The target was an XRE family transcriptional regulator from Pseudomonadota, possibly a single domain of it.

Target sequence: MRIDARYLKQLRRYRGLSQERLSDGCIDAGHYVSLSSIKRAEAGKCILYRTAGNLARYFNISVESLMGKDD

Starting nanobody, numbered sequentially along the chain: QVQLQESGGGLVQAGGSLTLSCAVSGLNSFILILGWFRQAPGKEREFVAAIHVLRGSTYYTDSVKGRFTISRDNAKNTVFLQMNSLKPEDTAVYYCAASSTGTISLATKASGVDYWGQGTQVTVSS

Predicted starting complex, target first:
Amino acid sequence: MRIDARYLKQLRRYRGLSQERLSDGCIDAGHYVSLSSIKRAEAGKCILYRTAGNLARYFNISVESLMGKDD
Amino acid sequence: QVQLQESGGGLVQAGGSLTLSCAVSGLNSFILILGWFRQAPGKEREFVAAIHVLRGSTYYTDSVKGRFTISRDNAKNTVFLQMNSLKPEDTAVYYCAASSTGTISLATKASGVDYWGQGTQVTVSS
């Protein structure tokens, strides 16, 4: 699936996180997301639905919002 | 801690305008939606307007659309509510609100708000 790459970058930067620190933070919170998945997502490439779900849980947003949709 | 301080309330004649301000201090990176609610005497606190802090999208309750405008000054961490064409039914205490949810349908309910200001009175006389 494809998420809103610009929004993901904004969410990450808002927390002051590098892509690597975001991956570490997700893993530490129990929401596995690899660094390569974050790099793919911010480059506008497809990621697994489970990965998008884990990102959404980490940021306390819906998957629909992460896709750039109003919820 | 996140603290919200409203200002700009007062007495105004119907048809008039006011600008409310909310100074946001201690804003953390988990707050995604800032907004305004209001409470008239004997009524429950109701949603007025919201702005998403990252996307800049705005949302309004139907009764204020076209008359009220929410905006934000990112540099000063200040949220504004421009209220035009005021009516007596706009009379209420107006509260600044902050929510960690990025889900608008939750943040437009009082139960979805994590932080409240003290409120500022707006009184619209006929």

All structures and outcomes described here were predicted by computation, and none was measured.

## Mutant 1: Ser29Trp

Ser29, in the binder's CDR1 loop, rested against the target's Arg15. The Ser29Trp form was predicted to grip the target far less tightly than the starting design, which remained the parent sequence. No reliable binding pose emerged, perhaps because the large, rigid indole ring could not fit beside Arg15.

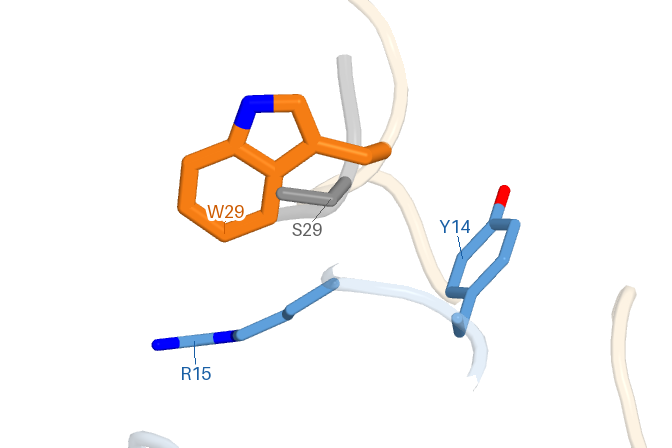
Ser29Trp near Tyr14 and Arg15, with the old side chain gray, the new one orange and target residues blue. Dashes in these pictures mark polar contacts in a single prediction; the discussion ignores those that don't recur across predictions.

## Mutant 2: Leu32Ile

Leu32, also in CDR1, packed against Leu11 and Tyr14 on a target helix. The Leu32Ile variant was a worse predicted binder than the parent sequence and was dropped. It could not be placed confidently on the target. Isoleucine is similarly hydrophobic but branches nearer the backbone, so shape probably mattered here.

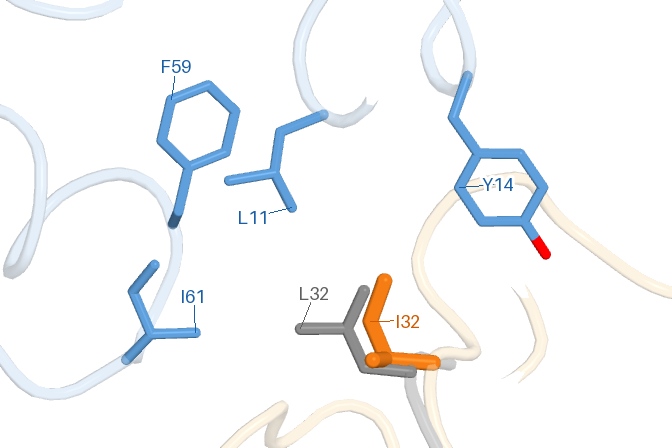
Leu32Ile with the target's Leu11, Tyr14, Phe59 and Ile61.

## Mutant 3: Ser29Arg

This edit put arginine in place of the CDR1 serine touching the target's Arg15. Relative to the parent sequence, it made the predicted interaction neither clearly stronger nor weaker, and serine stayed. Arg29 lay against the target's Tyr14 and Arg15. Unlike tryptophan, its flexible chain could presumably bend to fit, though the added contact brought no evident benefit.

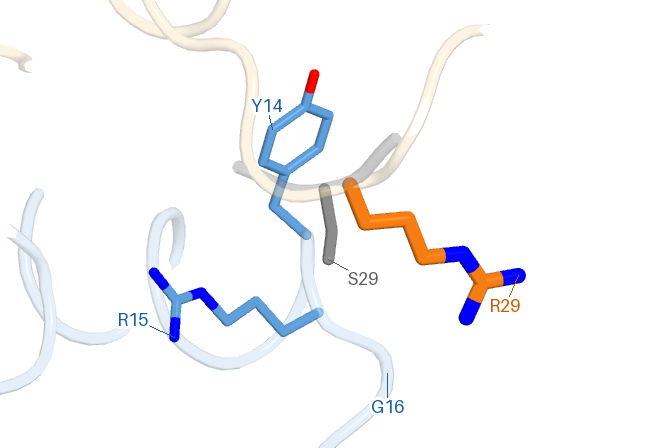
Ser29Arg with the target's Tyr14, Arg15 and Gly16.

## Mutant 4: Phe30Arg

Phe30 in CDR1 leaned on the target's Arg15. The Phe30Arg form was predicted to grip the target more tightly and became the parent sequence.

Arg30 still packed against Arg15, despite bringing like charges together. New hydrogen bonds ran from the backbone of the binder's Asn28 to the target's Tyr14, and between backbones from CDR3's Gly102 and Ser105 to the target's Asn60 and Asp71, respectively. The gain may have come from the loops settling better, since the charge pairing did not explain it.

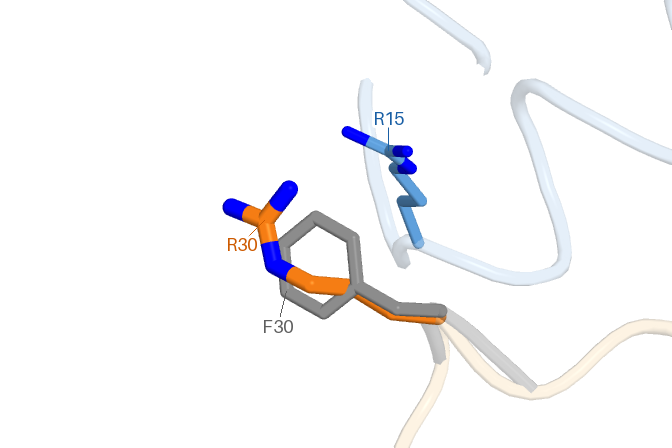
Phe30Arg beside the target's Arg15.

## Mutant 5: Leu54Ser

Leu54 in CDR2 covered the target's Gln10, Leu11 and Tyr14, and its backbone hydrogen-bonded to Gln10. The Leu54Ser variant was a much worse predicted binder than the parent sequence and was discarded. Its pose was uncertain. A small, polar serine probably could not replace leucine's hydrophobic packing across this helix face.

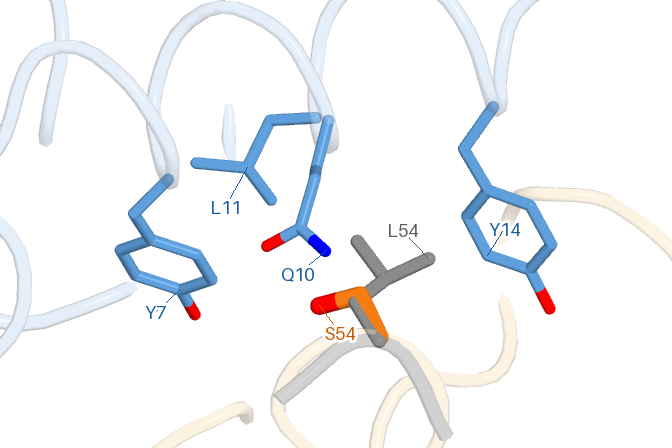
Leu54Ser laid onto the parent sequence's pose, with the target's Tyr7, Gln10, Leu11 and Tyr14.

## Mutant 6: Leu27Tyr

Leu27 in CDR1 only grazed the target's Tyr14. Relative to the parent sequence, Leu27Tyr weakened the predicted interaction, so leucine was kept. Tyr27 packed against Tyr14 and hydrogen-bonded to it, but the binder's Asn28 lost its bond to that residue, and Ser105 lost its bonds to the target's Asp71. The new contact seemed to cost more elsewhere than it supplied.

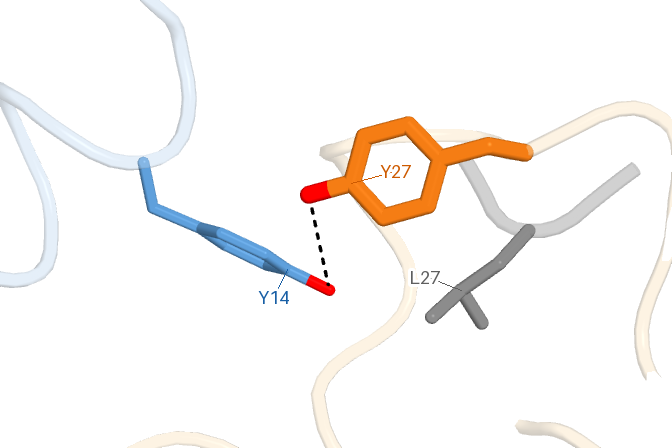
Leu27Tyr beside the target's Tyr14.

## Mutant 7: Ser29Leu

Here the binder's Ser29, still against the target's Arg15, became leucine. This form was predicted to grip far less tightly than the parent sequence and was set aside. No dependable pose was found. Given the tryptophan and arginine results, branched or rigid hydrophobic bulk seemed harder to accommodate here than a slender chain with a polar tip.

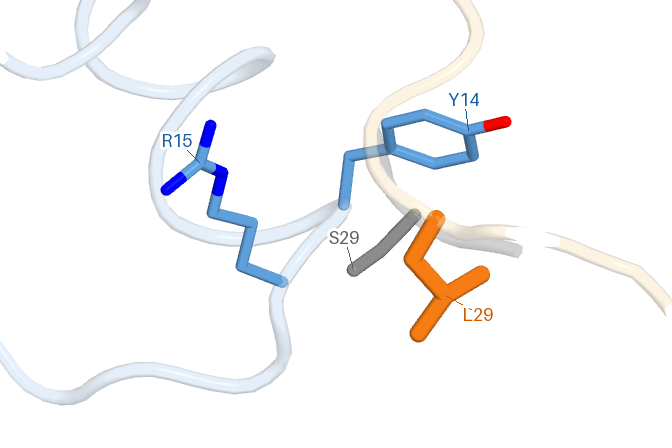
Ser29Leu near the target's Tyr14 and Arg15.

## Mutant 8: Arg55Asn

Arg55 in CDR2 lay along the target's Tyr7 and hydrogen-bonded to the backbone of its Ser65. The Arg55Asn variant was a far poorer predicted binder, leaving the parent sequence unchanged. The model could not settle on a pose. Asparagine can form hydrogen bonds, but was probably too short to cover Tyr7 and reach Ser65, and it lacked the positive charge.

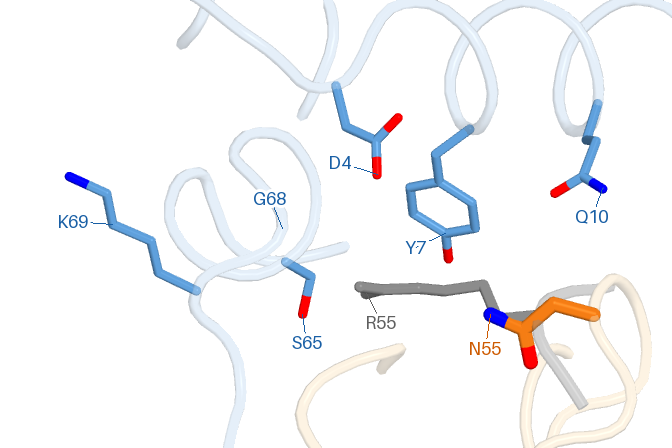
Arg55Asn with the target's Asp4, Tyr7, Gln10, Ser65, Gly68 and Lys69.

## Mutant 9: Ile104Asn

Ile104 in CDR3 packed against Asp71, the target's last residue, and bonded to it through its own backbone. Ile104Asn made the predicted interaction weaker than the parent sequence's and was not kept. Asn104 still touched Asp71, but the hydrogen bonds to it from binder positions 104 and 105 disappeared. The branched isoleucine may have held the backbone in a shape suited to those bonds.

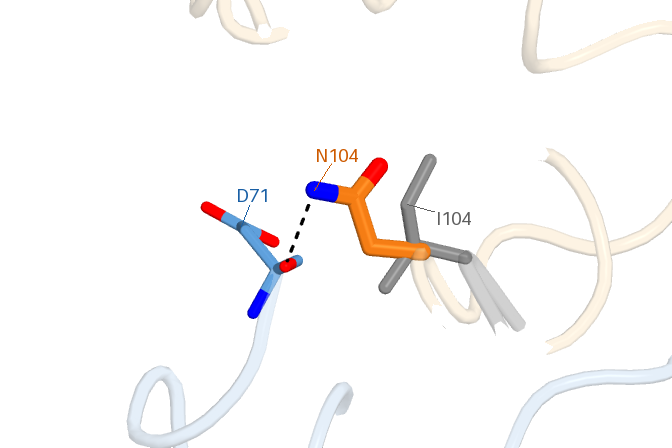
Ile104Asn beside the target's Asp71.

## Mutant 10: Arg55Tyr

Tyrosine replaced the CDR2 arginine that spanned the target's Tyr7 and Ser65 backbone. The Arg55Tyr form was expected to hold the target much less tightly than the parent sequence, so arginine stayed. As with asparagine, no trustworthy pose resulted. An aromatic ring was no substitute, suggesting that the site needed arginine's flexible reach, its charged tip or both.

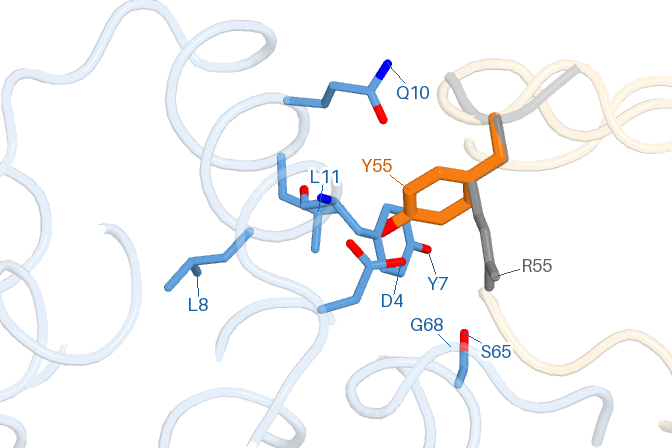
Arg55Tyr laid onto the parent sequence's pose, with target residues including Asp4, Tyr7 and Ser65.

## Mutant 11: Val53Phe

Val53 in CDR2 sat against the target's Tyr14. The Val53Phe variant was a worse predicted binder than the parent sequence and went no further. Phe53 kept that contact without adding partners, while the backbone hydrogen bond between the binder's Ser105 and the target's Asp71 was lost. The larger ring may have nudged the binder out of position.

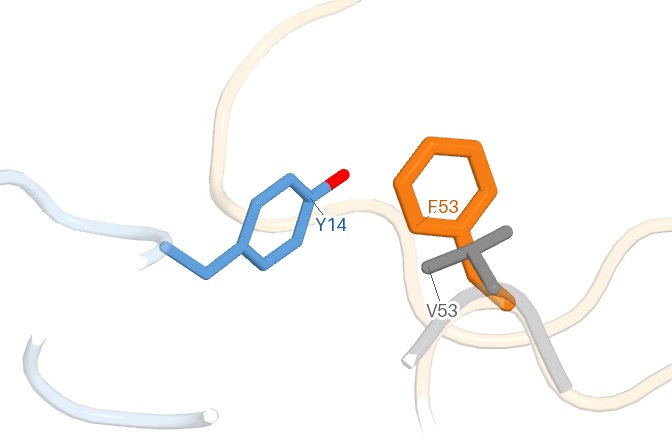
Val53Phe beside the target's Tyr14.

## Mutant 12: Ser29Gly

This edit removed the side chain of the binder's Ser29, which touched the target's Arg15. Relative to the parent sequence, it strengthened the predicted interaction, and the new parent sequence carried Ser29Gly + Phe30Arg. Gly29 only brushed the target's Tyr14 and Arg15, and the binder's Asn28 lost its backbone bond to Tyr14. The contacts did not explain the gain, but glycine's backbone freedom may have let CDR1 relax.

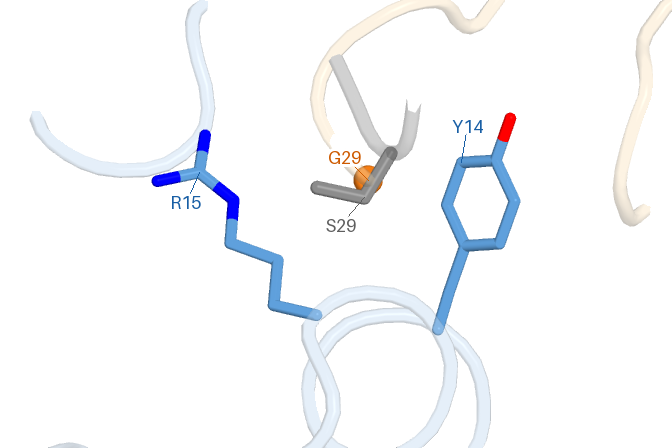
Ser29Gly near the target's Tyr14 and Arg15.

## Mutant 13: Ile31Leu

Ile31 in CDR1 hydrogen-bonded through its backbone to the target's Tyr14. The Ile31Leu form was predicted to grip far less tightly than the parent sequence and was dropped. That bond survived. In CDR3, Thr103 gained a hydrogen bond to the target's Asp71, while Ser100 lost its backbone bond to the target's Asn60. These shifts hardly accounted for so large a drop; isoleucine may have helped shape the loops.

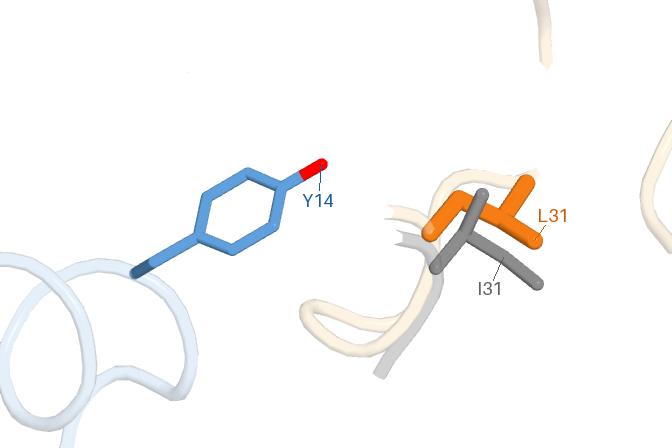
Ile31Leu beside the target's Tyr14.

## Mutant 14: Thr101Ala

Thr101 in CDR3 made only glancing contact with the target's Asn60. The Thr101Ala variant was a poorer predicted binder than the parent sequence, so threonine was retained. Ala101 had no lasting target contact, and its neighbors Ser100 and Gly102 lost their hydrogen bonds to Asn60. Threonine probably braced this stretch of the loop.

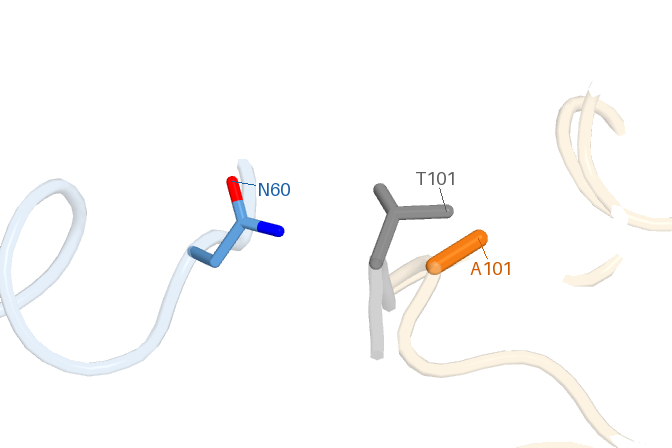
Thr101Ala near the target's Asn60.

## Mutant 15: Gly29Asp

The binder's Gly29 skimmed the target's Tyr14 and Arg15. Relative to the parent sequence, Gly29Asp made the predicted interaction much weaker, and glycine stayed. Asp29 packed against Arg15 without forming a salt bridge. The binder's Asn28 regained its bond to Tyr14, but Leu54 lost contact with the target's Tyr7, and Ser100 lost a hydrogen bond to the target's Asn60. Like leucine, aspartate branches early and may have fitted poorly despite its complementary charge.

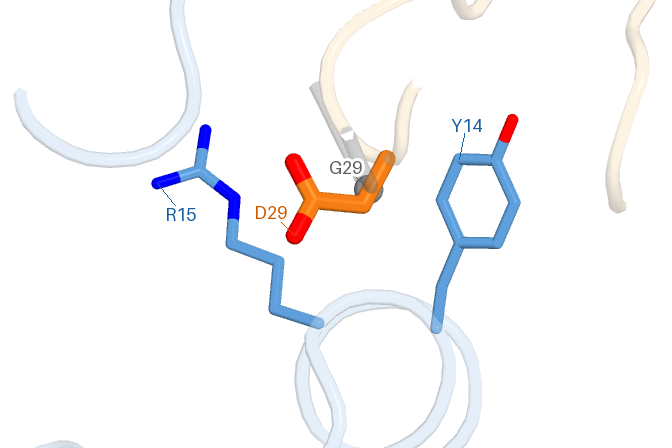
Gly29Asp near the target's Tyr14 and Arg15.

## Mutant 16: Arg30Trp

The binder's Arg30 lay against the target's like-charged Arg15. The Arg30Trp form was predicted to grip much less tightly than the parent sequence and was discarded. Trp30 still packed on Arg15, but the backbone bond from the binder's Ser100 to the target's Asn60 was lost. Since phenylalanine had also trailed arginine, a flexible polar chain seemed to suit this spot better than an aromatic ring.

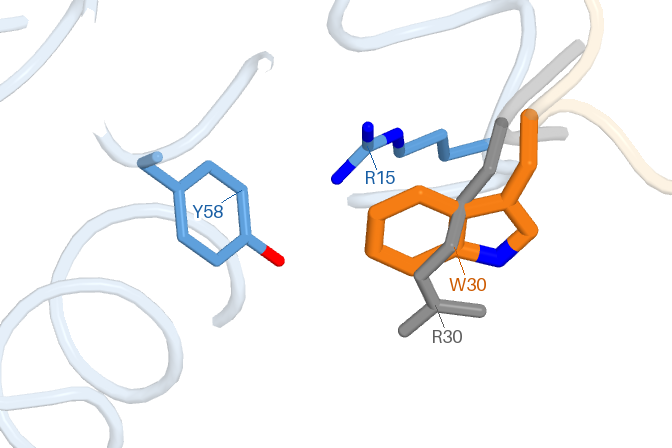
Arg30Trp with the target's Arg15 and Tyr58.

## Mutant 17: Arg30Pro

Proline replaced the same CDR1 arginine alongside the target's Arg15. The Arg30Pro variant was a far worse predicted binder, and the parent sequence stood. Pro30 scarcely reached Arg15. Any relief from charge repulsion was probably outweighed by the lost packing and by proline's constraint on the backbone.

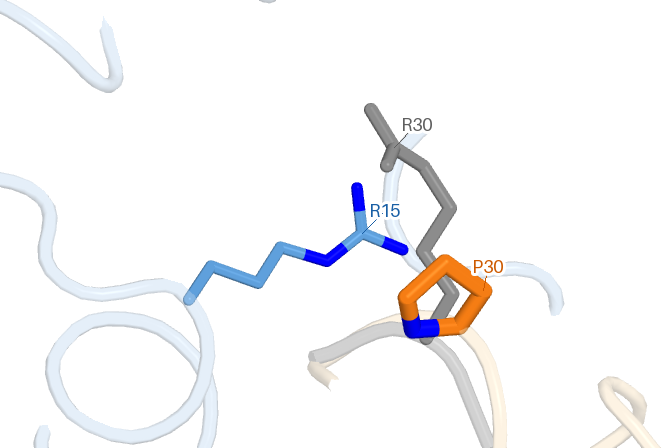
Arg30Pro near the target's Arg15.

## Mutant 18: Thr103Lys

Thr103 in CDR3 rested on the target's Asp71. Relative to the parent sequence, Thr103Lys made the predicted interaction stronger, and the edit was carried forward. Lys103 packed against the target's Ile61 instead, while the binder's Leu32 lost contact with the target's Leu11. Lysine's long hydrocarbon stem probably suited Ile61. Its charge may also have complemented the target's acidic tail, although no salt bridge appeared.

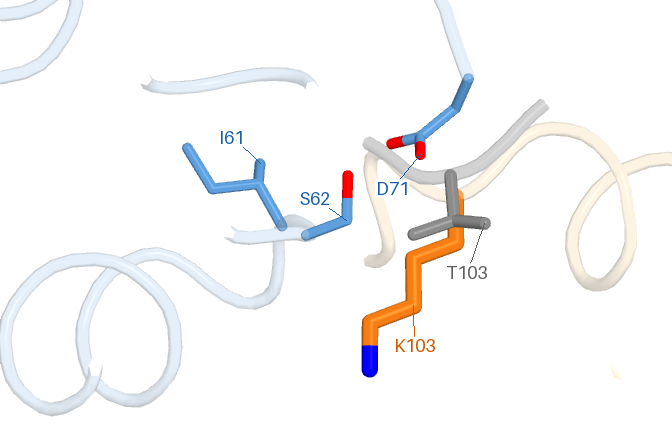
Thr103Lys with the target's Ile61, Ser62 and Asp71.

## Mutant 19: Gly112Lys

Gly112 in CDR3 had no persistent contact with the target. The Gly112Lys form was predicted to grip less tightly than the parent sequence and was not adopted. Lys112 made no stable contact either, so the interface offered no explanation. The loop may have needed glycine's flexibility to fold properly.

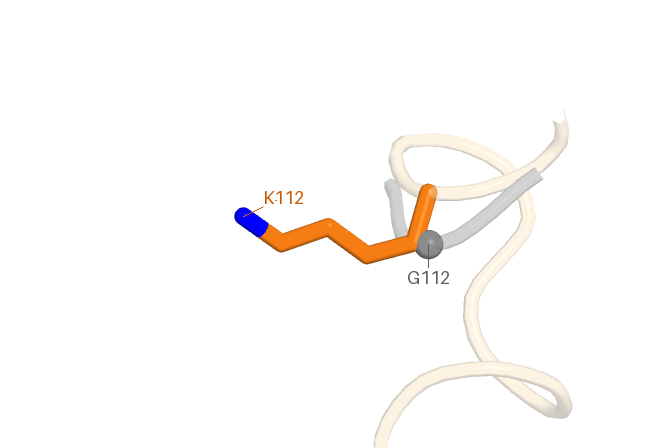
Gly112Lys, with no target residue close enough to be drawn.

## Best design

The best design carried Ser29Gly + Phe30Arg + Thr103Lys. It had a confidently modelled interface and was a far better predicted binder than the starting nanobody.

Final sequence: QVQLQESGGGLVQAGGSLTLSCAVSGLNGRILILGWFRQAPGKEREFVAAIHVLRGSTYYTDSVKGRFTISRDNAKNTVFLQMNSLKPEDTAVYYCAASSTGKISLATKASGVDYWGQGTQVTVSS

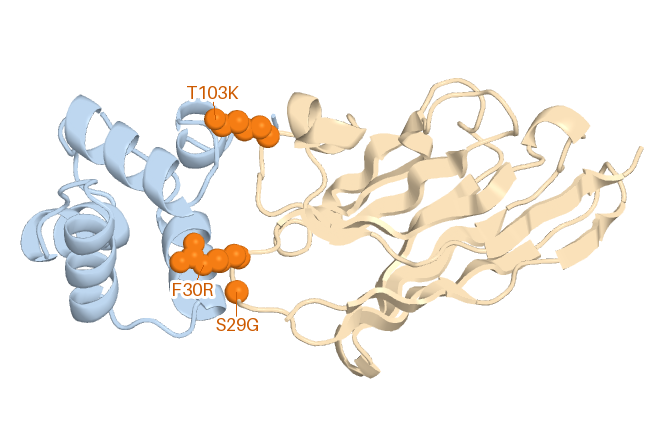
The final complex, with the target pale blue, the binder pale orange and the side chains that differ from the start as orange spheres.

## What the predictions favored

The predictions favored hydrophobic cover for the target helix bearing Tyr7, Gln10, Leu11 and Tyr14. The binder's Leu54 spanned these residues, Leu32 and Val53 packed against Tyr14, and His52, which was never varied, hydrogen-bonded to Tyr7. Ile31 bonded to Tyr14 through its backbone. Shape appeared critical, as even exchanging leucine and isoleucine at 31 or 32 was unfavorable.

Long, positively charged side chains were preferred at binder positions 30, 55 and 103. Arg30 packed against the target's Arg15, and Lys103 against its Ile61. In the final model, Arg55 lay on the target's Tyr7, formed a salt bridge with Asp4 and bonded to the backbones of Ser65 and Lys69. Elsewhere in CDR3, Ser100 and Gly102 hydrogen-bonded to the target's Asn60, apparently supported by Thr101, while Ile104 rested on the target's Asp71. Glycine did best among the residues tried at binder positions 29 and 112.

The predictions argued against tryptophan, leucine or aspartate at binder position 29, aromatics at 27, 30, 53 or 55, proline at 30, and smaller polar replacements at 54, 55 or 104. An added contact or a complementary charge was not enough in itself, and was best judged by what happened to the rest of the interface.